Student: Which surface of the target does this binder cover? The target is the SRCR domain-containing protein from Amphimedon queenslandica, perhaps one domain of it: MAAPSNFTIIPSHSGNPNLTITIVWPETNIGVLAVVDCPCGTNGTSGGGKLQATRYCGGDFTNGAVWDAPDVMRCNFSDLARTICRLKDLPVGERVRELETLTSDSSALGPTEVAASVSVLVSATGELEGNITLTTTFLDTVDNILVVNQKVLQESQESSNTSSRILDA
The binder is a 69-residue minibinder, and this is the starting template: MSEREEFYYFFSYRSSRILKELKKQGNYEFLIPIIKLVLKFLEAYNDEDDSEFDKVQKALKKLIKEYEN

Predicted structure:
Amino acid sequence: MAAPSNFTIIPSHSGNPNLTITIVWPETNIGVLAVVDCPCGTNGTSGGGKLQATRYCGGDFTNGAVWDAPDVMRCNFSDLARTICRLKDLPVGERVRELETLTSDSSALGPTEVAASVSVLVSATGELEGNITLTTTFLDTVDNILVVNQKVLQESQESSNTSSRILDA
Amino acid sequence: MSEREEFYYFFSYRSSRILKELKKQGNYEFLIPIIKLVLKFLEAYNDEDDSEFDKVQKALKKLIKEYEN
């Protein structure tokens, strides 16, 4: 006996309906924990911890299947991360151009935004060969992400008066 | 700061410098593969996957060495 397919809505933080996340639960048997990947939250991982939502199908044979409350907290991305992820819906040229713009303010980028950005860049790597304009914008975007990491290192060096030898290499 | 974090920031800085030079040269033979490895490096660090991080780091060092020779 199975609970029918269902869904859970995660509103955007700003109330923008275009940034709403919908988790779709498949038809699931009693006693099974449904596990689904977060939309736009594939994390671009090479096999590490996937961001997933879960929902237990409770109930019994006599009273039927009953969905428990879903656990979707790991899919509740920032509005910026959601915006970045949706760039995959754009043609590759616009996708990379818009990502370059969204990543230009390094202070707005945390680990989730970096993960989404890398995922978007990976989606475009197959188009780089022979496309000088796209490759140029792509590299500017990679630099934006790398500057986030470099800025953290520079701030640590300045506050602790640590050696600048790292920068010389 | 941990040794892993220092190593990450060091490679990020060096990678940025190499990519800028390859772009300046128009050397797409090395530019594209190095870009792809840099992206895998960023993913592995962000995911805290030490095994993949080491694997990608070694591949990136090898490819940069081939470029410089």

Tutor: Mostly a helical one. Binder helices 1 and 2 lie against two target stretches, one around Val118 and Val122, the other running from Thr135 to Leu153. Much of it is greasy, with target Leu139, Leu146 and Leu153 exposed, but target Asp140, Asp143 and Asn149 add polar spots. Keep in mind that structures and outcomes alike are computed: a prediction model's view of the interface, not a laboratory assay, settles each one.

Student: The first variant pairs serine 12 to histidine, in helix 1, with alanine 44 to threonine, in helix 2. What happens?

Tutor: The calculation strongly disfavors it, so the template stays. Ser12 lightly touches target Leu146, Asn149 and Gln150, while Ala44 has no lasting contact. With the pair in place, the model finds no placement it trusts, so there are no new contacts to read. Histidine's extra bulk may be hard to fit, but the pair can't be split.

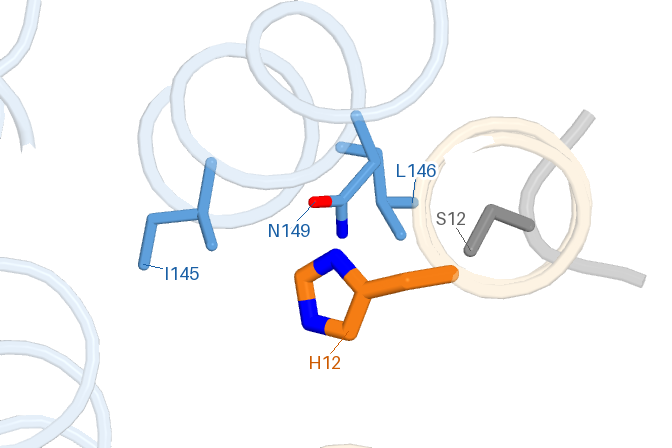
Serine 12 to histidine, laid onto the earlier design's pose, near target Ile145, Leu146 and Asn149; the old side chain is gray, the new one orange and the target's residues blue. Each close-up shows one of several predicted models, with close polar atoms joined by dashes; some don't hold up in repeat predictions, and the text doesn't count them.

Student: Next, tyrosine 9 to tryptophan in helix 1, with glutamate 43 to aspartate in helix 2?

Tutor: The modelled interaction gets weaker, and the template is kept. Tyr9 rests on target Asn149, Val152 and Leu153; Trp9 keeps the two greasy partners but loses Asn149. Asp43 only grazes target Val118, where Glu43 packs. New contacts from Lys20 to target Asp143 and from Tyr28 to target Ile132 don't make up for it. Perhaps the larger tryptophan fits less well beside Asn149.

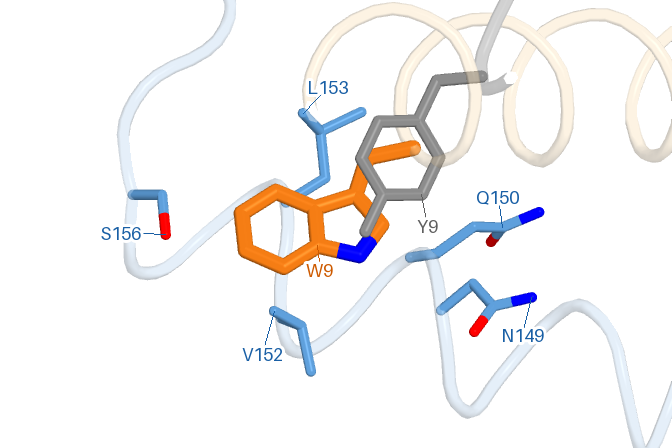
Tyrosine 9 to tryptophan, with target Asn149, Gln150, Val152, Leu153 and Ser156.

Student: And tyrosine 9 to tryptophan with aspartate 49 to isoleucine, in the loop after helix 2?

Tutor: This is a large loss in the prediction, and the template is unchanged. Asp49 has no steady partner on the target, so the contacts say little about its role. The complex can't be placed with confidence. Tryptophan 9 now appears in two weaker pairs, which counts against it without isolating it.

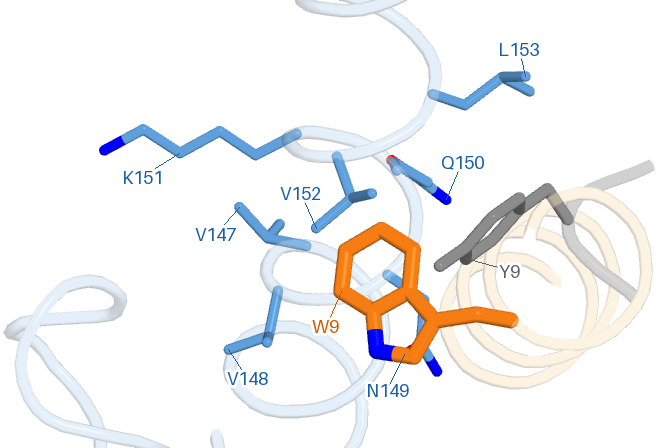
Tyrosine 9 to tryptophan, laid onto the earlier design's pose, with target residues Val147 to Leu153.

Student: What about tyrosine 8 to histidine in helix 1, together with glutamate 43 to proline?

Tutor: It is heavily disfavored, and the template holds. Tyr8 both hydrogen-bonds to and packs against target Asn149, and Glu43 leans on target Val118. Neither contact can be traced afterwards, because the predicted pose is unreliable. Proline tends to disrupt helices, so Pro43 is a plausible culprit, though His8 may contribute.

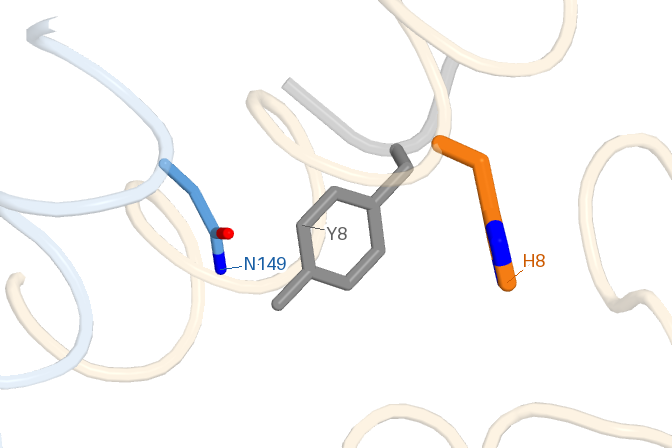
Tyrosine 8 to histidine, laid onto the earlier design's pose, beside target Asn149.

Student: Try leucine 19 to phenylalanine in helix 1, plus asparagine 46 to histidine near the end of helix 2.

Tutor: That variant is predicted to bind less well, so nothing is carried forward. Leu19 packs on target Leu139; Phe19 adds target Val142 and Leu146. Asn46, however, gives up a side-chain hydrogen bond to the backbone of target Pro111, and His46 packs on target Val114 instead. The lost hydrogen bond may matter, but the added contacts leave the result only partly explained.

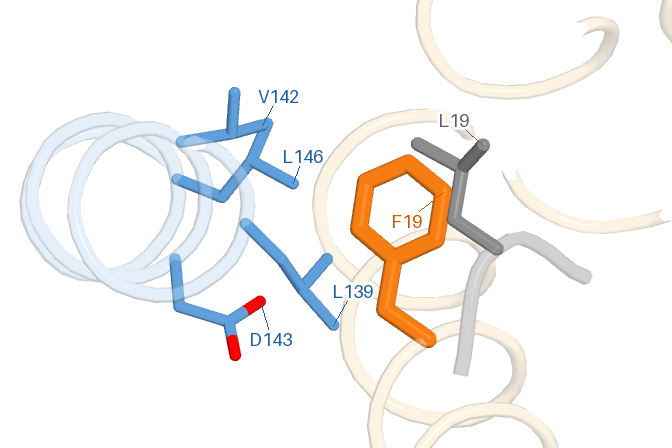
Leucine 19 to phenylalanine, with target Leu139, Val142, Asp143 and Leu146.

Student: Now lysine 23 to phenylalanine in helix 1, with aspartate 47 to tyrosine in helix 2?

Tutor: The modelled interaction gets much weaker, and the template remains. Lys23 packs on target Thr136 and Leu139 and forms a salt bridge with target Asp140. Asp47 makes only slight contact with target Asn43 and Gly44. No dependable pose survives the change. Phenylalanine has no charge to offer Asp140, which may be part of the cost.

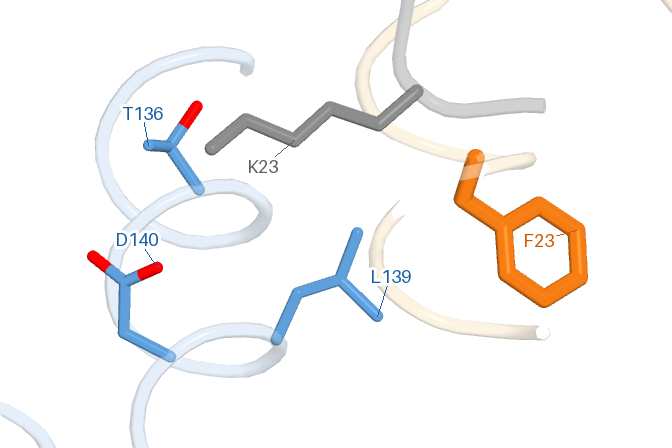
Lysine 23 to phenylalanine, laid onto the earlier design's pose, with target Thr136, Leu139 and Asp140.

Student: And tyrosine 8 to phenylalanine with tyrosine 28 to lysine, at the start of helix 2?

Tutor: Disfavored, so the template stands. Phe8 still packs on target Asn149 but loses the hydrogen bond, as expected without tyrosine's hydroxyl. Tyr28 packs on target Thr135, whereas Lys28 finds no steady partner. Binder Ile32 and Leu39 also lose contacts, with target Leu128 and Val122. Both substitutions remove something, so the blame can't be divided.

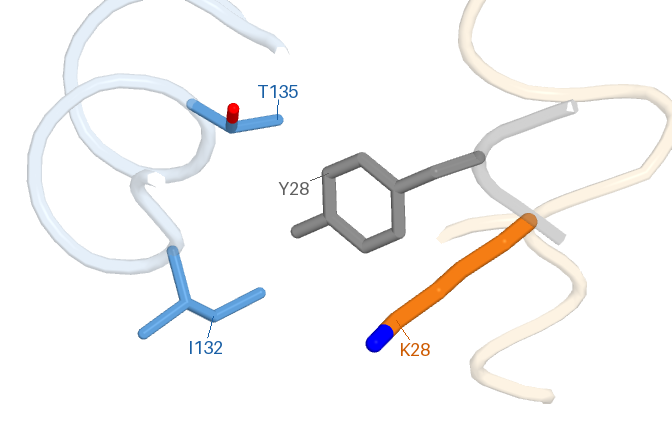
Tyrosine 28 to lysine, with target Ile132 and Thr135.

Student: How about phenylalanine 10 to leucine in helix 1, with isoleucine 35 to arginine in helix 2?

Tutor: The prediction worsens, and the template is retained. Phe10 packs on target Ile166 and Ala169; Leu10 turns to target Leu153. Arg35 keeps target Phe138 and Leu139 but drops Leu128. Placing a charge among such greasy residues is probably unfavorable, though Leu10 could share the blame.

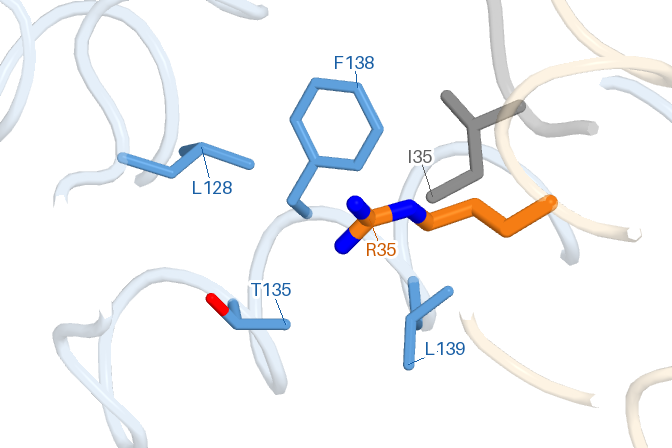
Isoleucine 35 to arginine, with target Leu128, Thr135, Phe138 and Leu139.

Student: Then glutamate 43 to threonine, with glutamate 52 to asparagine in helix 3?

Tutor: A steep predicted drop, and the template doesn't change. Glu43 packs on target Val118; Glu52 has no lasting contact. The model can't settle on a pose for this variant, so the contacts don't show why it fails. Threonine is shorter than glutamate, which may reduce its reach.

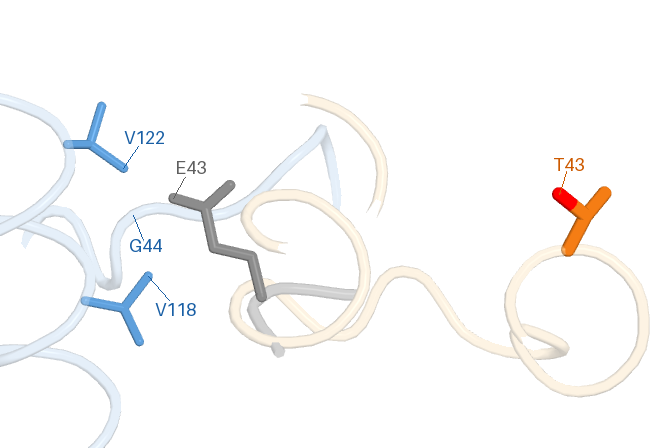
Glutamate 43 to threonine, laid onto the earlier design's pose, with target Gly44, Val118 and Val122.

Student: Serine 2 to threonine, in the opening loop, with glutamate 43 to glutamine?

Tutor: This one is favored by the calculation, and both substitutions join the template. Residue 2 touches nothing steadily before or after. Gln43 lightly meets target Val118 and Val122. Elsewhere, Lys36 gains a salt bridge with target Glu129, and Met1 reaches target Ser156. Glutamine keeps glutamate's length without its charge, which may suit the valines, but threonine 2 can't be ruled out as a contributor.

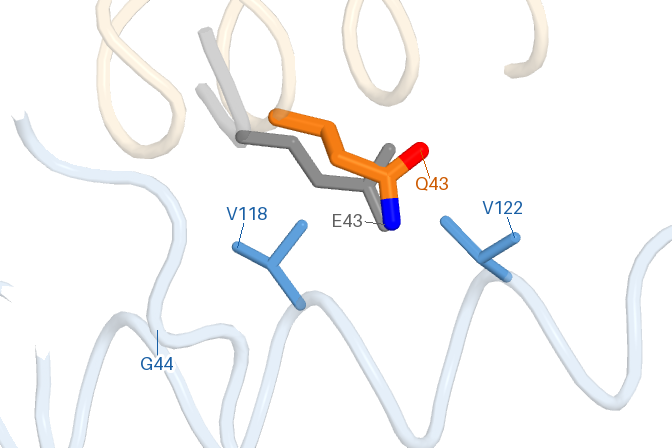
Glutamate 43 to glutamine, with target Gly44, Val118 and Val122.

Student: On that template, lysine 23 to arginine and aspartate 47 to glutamate?

Tutor: Essentially no change, so neither is adopted. Arg23 preserves both the packing on target Leu139 and the salt bridge with target Asp140, consistent with the positive charge being kept. Asp47 hydrogen-bonds to target Asn43, while Glu47 only brushes target Asn43 and Thr45.

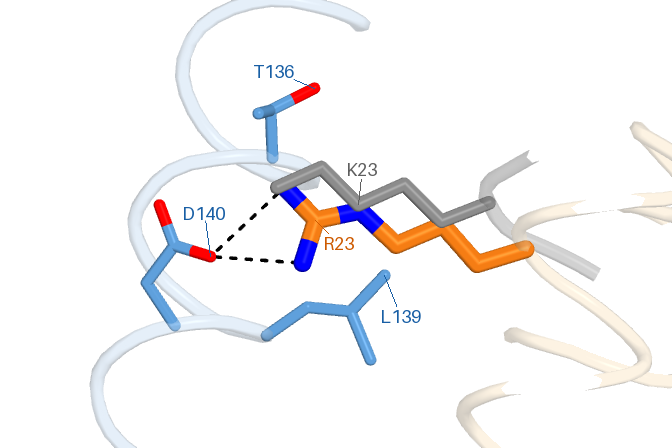
Lysine 23 to arginine, with target Thr136, Leu139 and Asp140.

Student: What do tyrosine 28 to phenylalanine and isoleucine 32 to proline do in helix 2?

Tutor: They weaken the modelled interaction, and the template stays put. Phe28 keeps only faint contact with target Ile132 and Thr135. Ile32 packs on target Leu128, Glu129 and Thr135; Pro32 holds none of them. The Tyr8 hydrogen bond to target Asn149 and the Lys36 salt bridge with target Glu129 vanish too. Proline's tendency to disturb helices could explain losses beyond its own position.

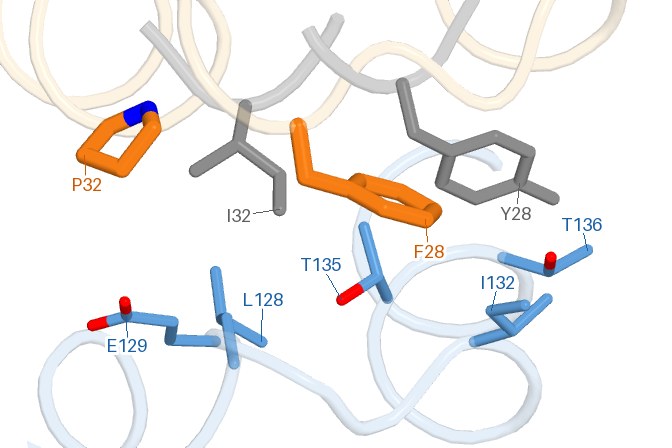
Tyrosine 28 to phenylalanine and isoleucine 32 to proline, with target Leu128, Glu129, Ile132, Thr135 and Thr136.

Student: Serine 12 to threonine, with leucine 42 to methionine in helix 2?

Tutor: The modelled interaction gets stronger, and both substitutions enter the template. Thr12 retains the hydrogen bond to target Asn149, and Met42 still packs on target Val118 and Leu146. Yet Lys20 loses a salt bridge with target Asp143, so the contact changes don't explain the gain. What can be said is that both replacements are conservative: threonine keeps a hydroxyl, and methionine stays greasy.

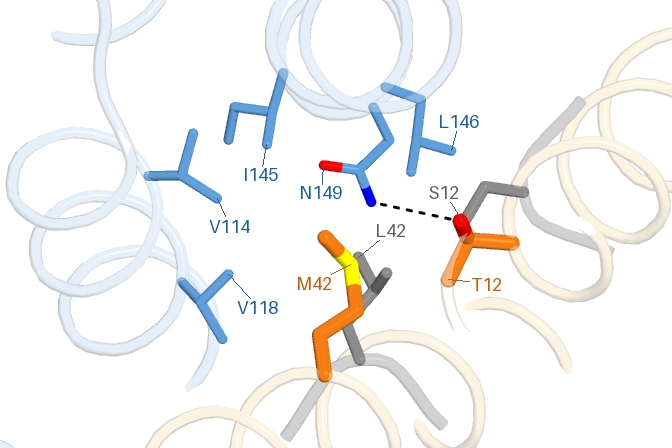
Serine 12 to threonine and leucine 42 to methionine, with target Val114, Val118, Ile145, Leu146 and Asn149.

Student: From there, lysine 23 to alanine with isoleucine 35 to leucine?

Tutor: The calculation sees little difference, so the template is left alone. Ala23 loses the salt bridge with target Asp140, but the pose shifts and binder Lys20 takes up that partner. Leu35 still packs on target Phe138. Thr12 loses its hydrogen bond to target Asn149, while Ser16 gains one to target Asp143. Lys20's replacement charge may offset the loss at position 23.

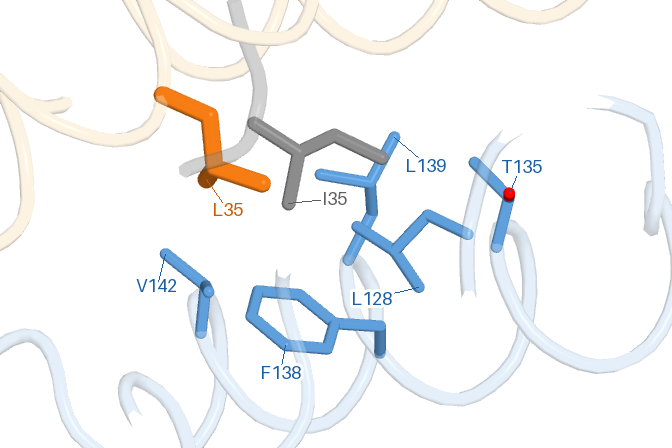
Isoleucine 35 to leucine, with target Leu128, Thr135, Phe138, Leu139 and Val142.

Student: And lysine 23 to leucine with aspartate 47 to glutamine?

Tutor: Far weaker in the prediction; the template is kept. Leu23 packs on target Thr135, Thr136 and Leu139 but can't pair with target Asp140. This time Lys20 bridges target Asp143, not Asp140. Asp47's hydrogen bond to the backbone of target Asn43 gives way to one from Gln47 to target Thr42, and Thr12 loses its bond to target Asn149. An unpaired Asp140 may hurt, but several things change at once.

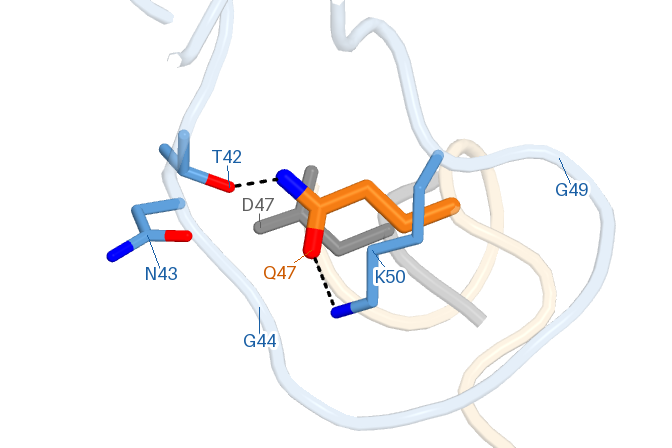
Aspartate 47 to glutamine, with target Thr42, Asn43, Gly44, Gly49 and Lys50.

Student: Threonine 12 to phenylalanine, with glutamate 48 to glycine in the loop after helix 2?

Tutor: Strongly disfavored, with no update to the template. Phe12 packs on target Leu146 and Asn149 but can't keep threonine's hydrogen bond to Asn149. Met42 also loses target Leu146. Gly48 lightly touches target Gly48 and Gly49, where Glu48 packs on Gly49. The lost polar contact at position 12 is a likely factor, not a proven one.

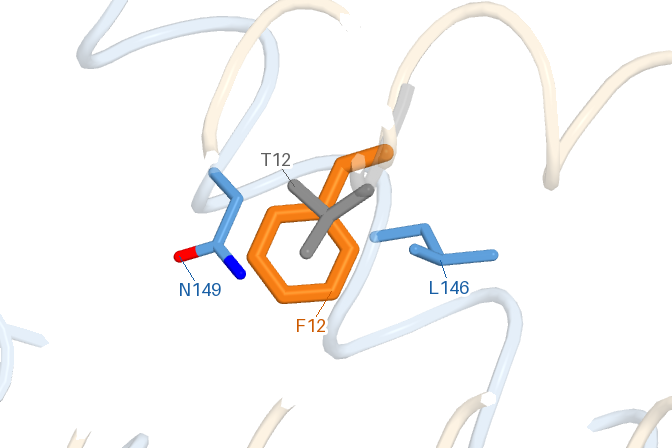
Threonine 12 to phenylalanine, with target Leu146 and Asn149.

Student: Lysine 23 to valine, with leucine 39 to methionine in helix 2?

Tutor: Weaker by the model's reckoning, so the template persists. Val23 only skims target Leu139 and leaves target Asp140 without its salt bridge. Met39 keeps target Leu121, Phe138 and Val142 and adds Thr125, so its own contacts show no obvious fault. Tyr28 and Ile32 lose partners as well. The missing charge at position 23 is a reasonable suspect.

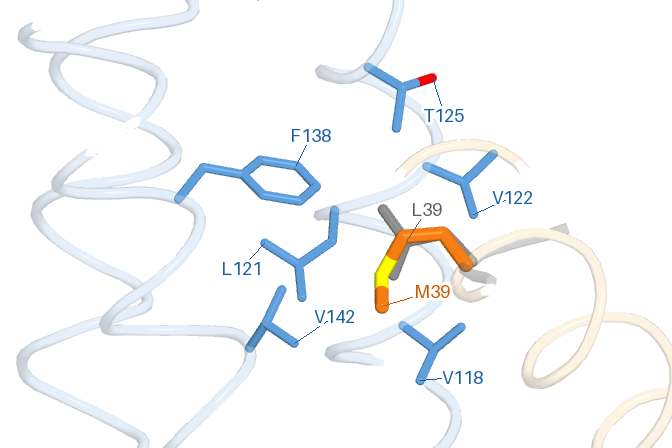
Leucine 39 to methionine, with target Val118, Leu121, Val122, Thr125, Phe138 and Val142.

Student: Lysine 23 to arginine together with glutamate 48 to glycine?

Tutor: Favored, and both are carried forward. Arg23 now forms salt bridges with target Asp140 and Asp143, while still packing on target Leu139. Gly48 lightly touches target Gly49 and Lys50. Glu5 gains a hydrogen bond to target Ser46. The second acidic partner for arginine may help, but each substitution has also appeared in a pair that brought no gain, so the credit stays shared.

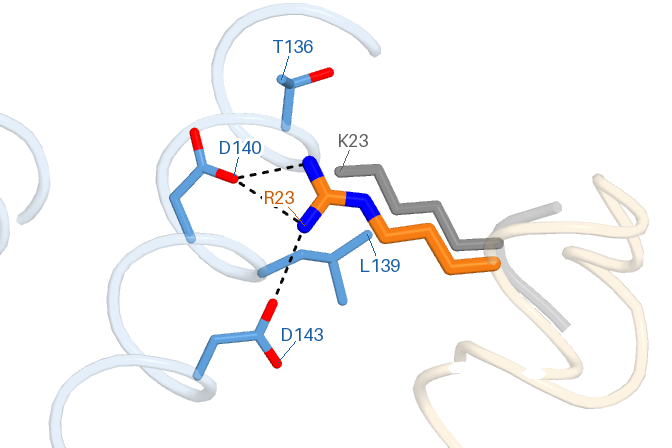
Lysine 23 to arginine, with target Thr136, Leu139, Asp140 and Asp143.

Student: Glutamate 5 to tryptophan and serine 16 to methionine, both in helix 1?

Tutor: The modelled interaction weakens, and the template stays as it is. Trp5 packs on target Ser46 and Ser156 but loses glutamate's hydrogen bond to Ser46. Met16 still packs on target Leu146, and Tyr28 loses target Leu139. Giving up a polar contact for a greasy side chain beside serines may be a poor trade.

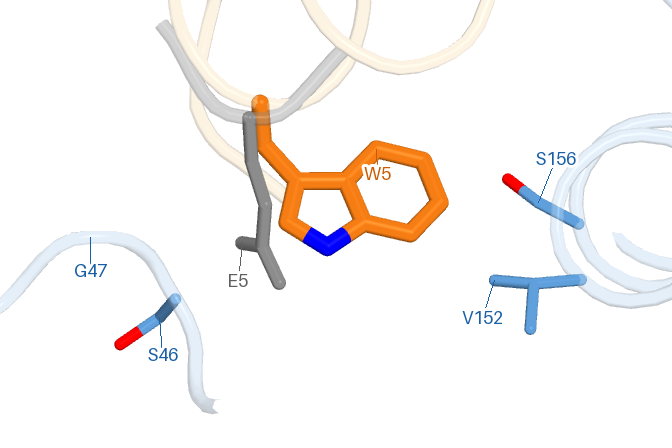
Glutamate 5 to tryptophan, with target Ser46, Gly47, Val152 and Ser156.

Student: So which design is best overall, and what does it contain?

Tutor: The current template. It carries threonine 2, threonine 12, arginine 23, methionine 42, glutamine 43 and glycine 48, and is predicted to be far better than the start, with a confident interface: MTEREEFYYFFTYRSSRILKELRKQGNYEFLIPIIKLVLKFMQAYNDGDDSEFDKVQKALKKLIKEYEN

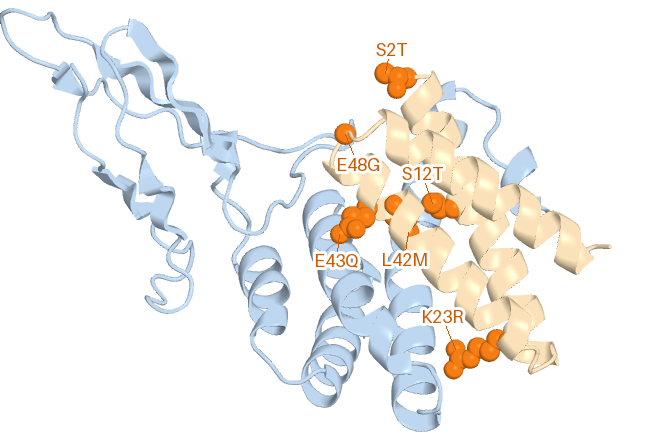
The whole final complex, with the target pale blue, the binder pale orange and the side chains that differ from the start shown as orange spheres.

Student: What does this target want from a binder, then?

Tutor: The predictions favor greasy side chains from binder helix 2, with Ile35, Leu39 and Met42 against target Leu121, Phe138, Val142 and Leu146. Arginine 35 and proline 32 or 43 all sit in weaker pairs, so charge in that greasy strip and proline within the helix are best avoided. Position 43 seems to suit a long, uncharged glutamine.

Helix 1 needs more polarity. Tyr8 and Thr12 hydrogen-bond to target Asn149, and the bulkier histidine and phenylalanine at position 12 both come with large losses. Tyr9 looks better left as tyrosine. At position 23, a positive charge suits target Asp140 and Asp143; phenylalanine, leucine and valine there accompany losses, though alanine is tolerated when Lys20 steps in. Near target Ser46, Glu5 is preferable to tryptophan in the one pair that tests it. Since every variant changes two residues, these remain computed leanings to test one substitution at a time.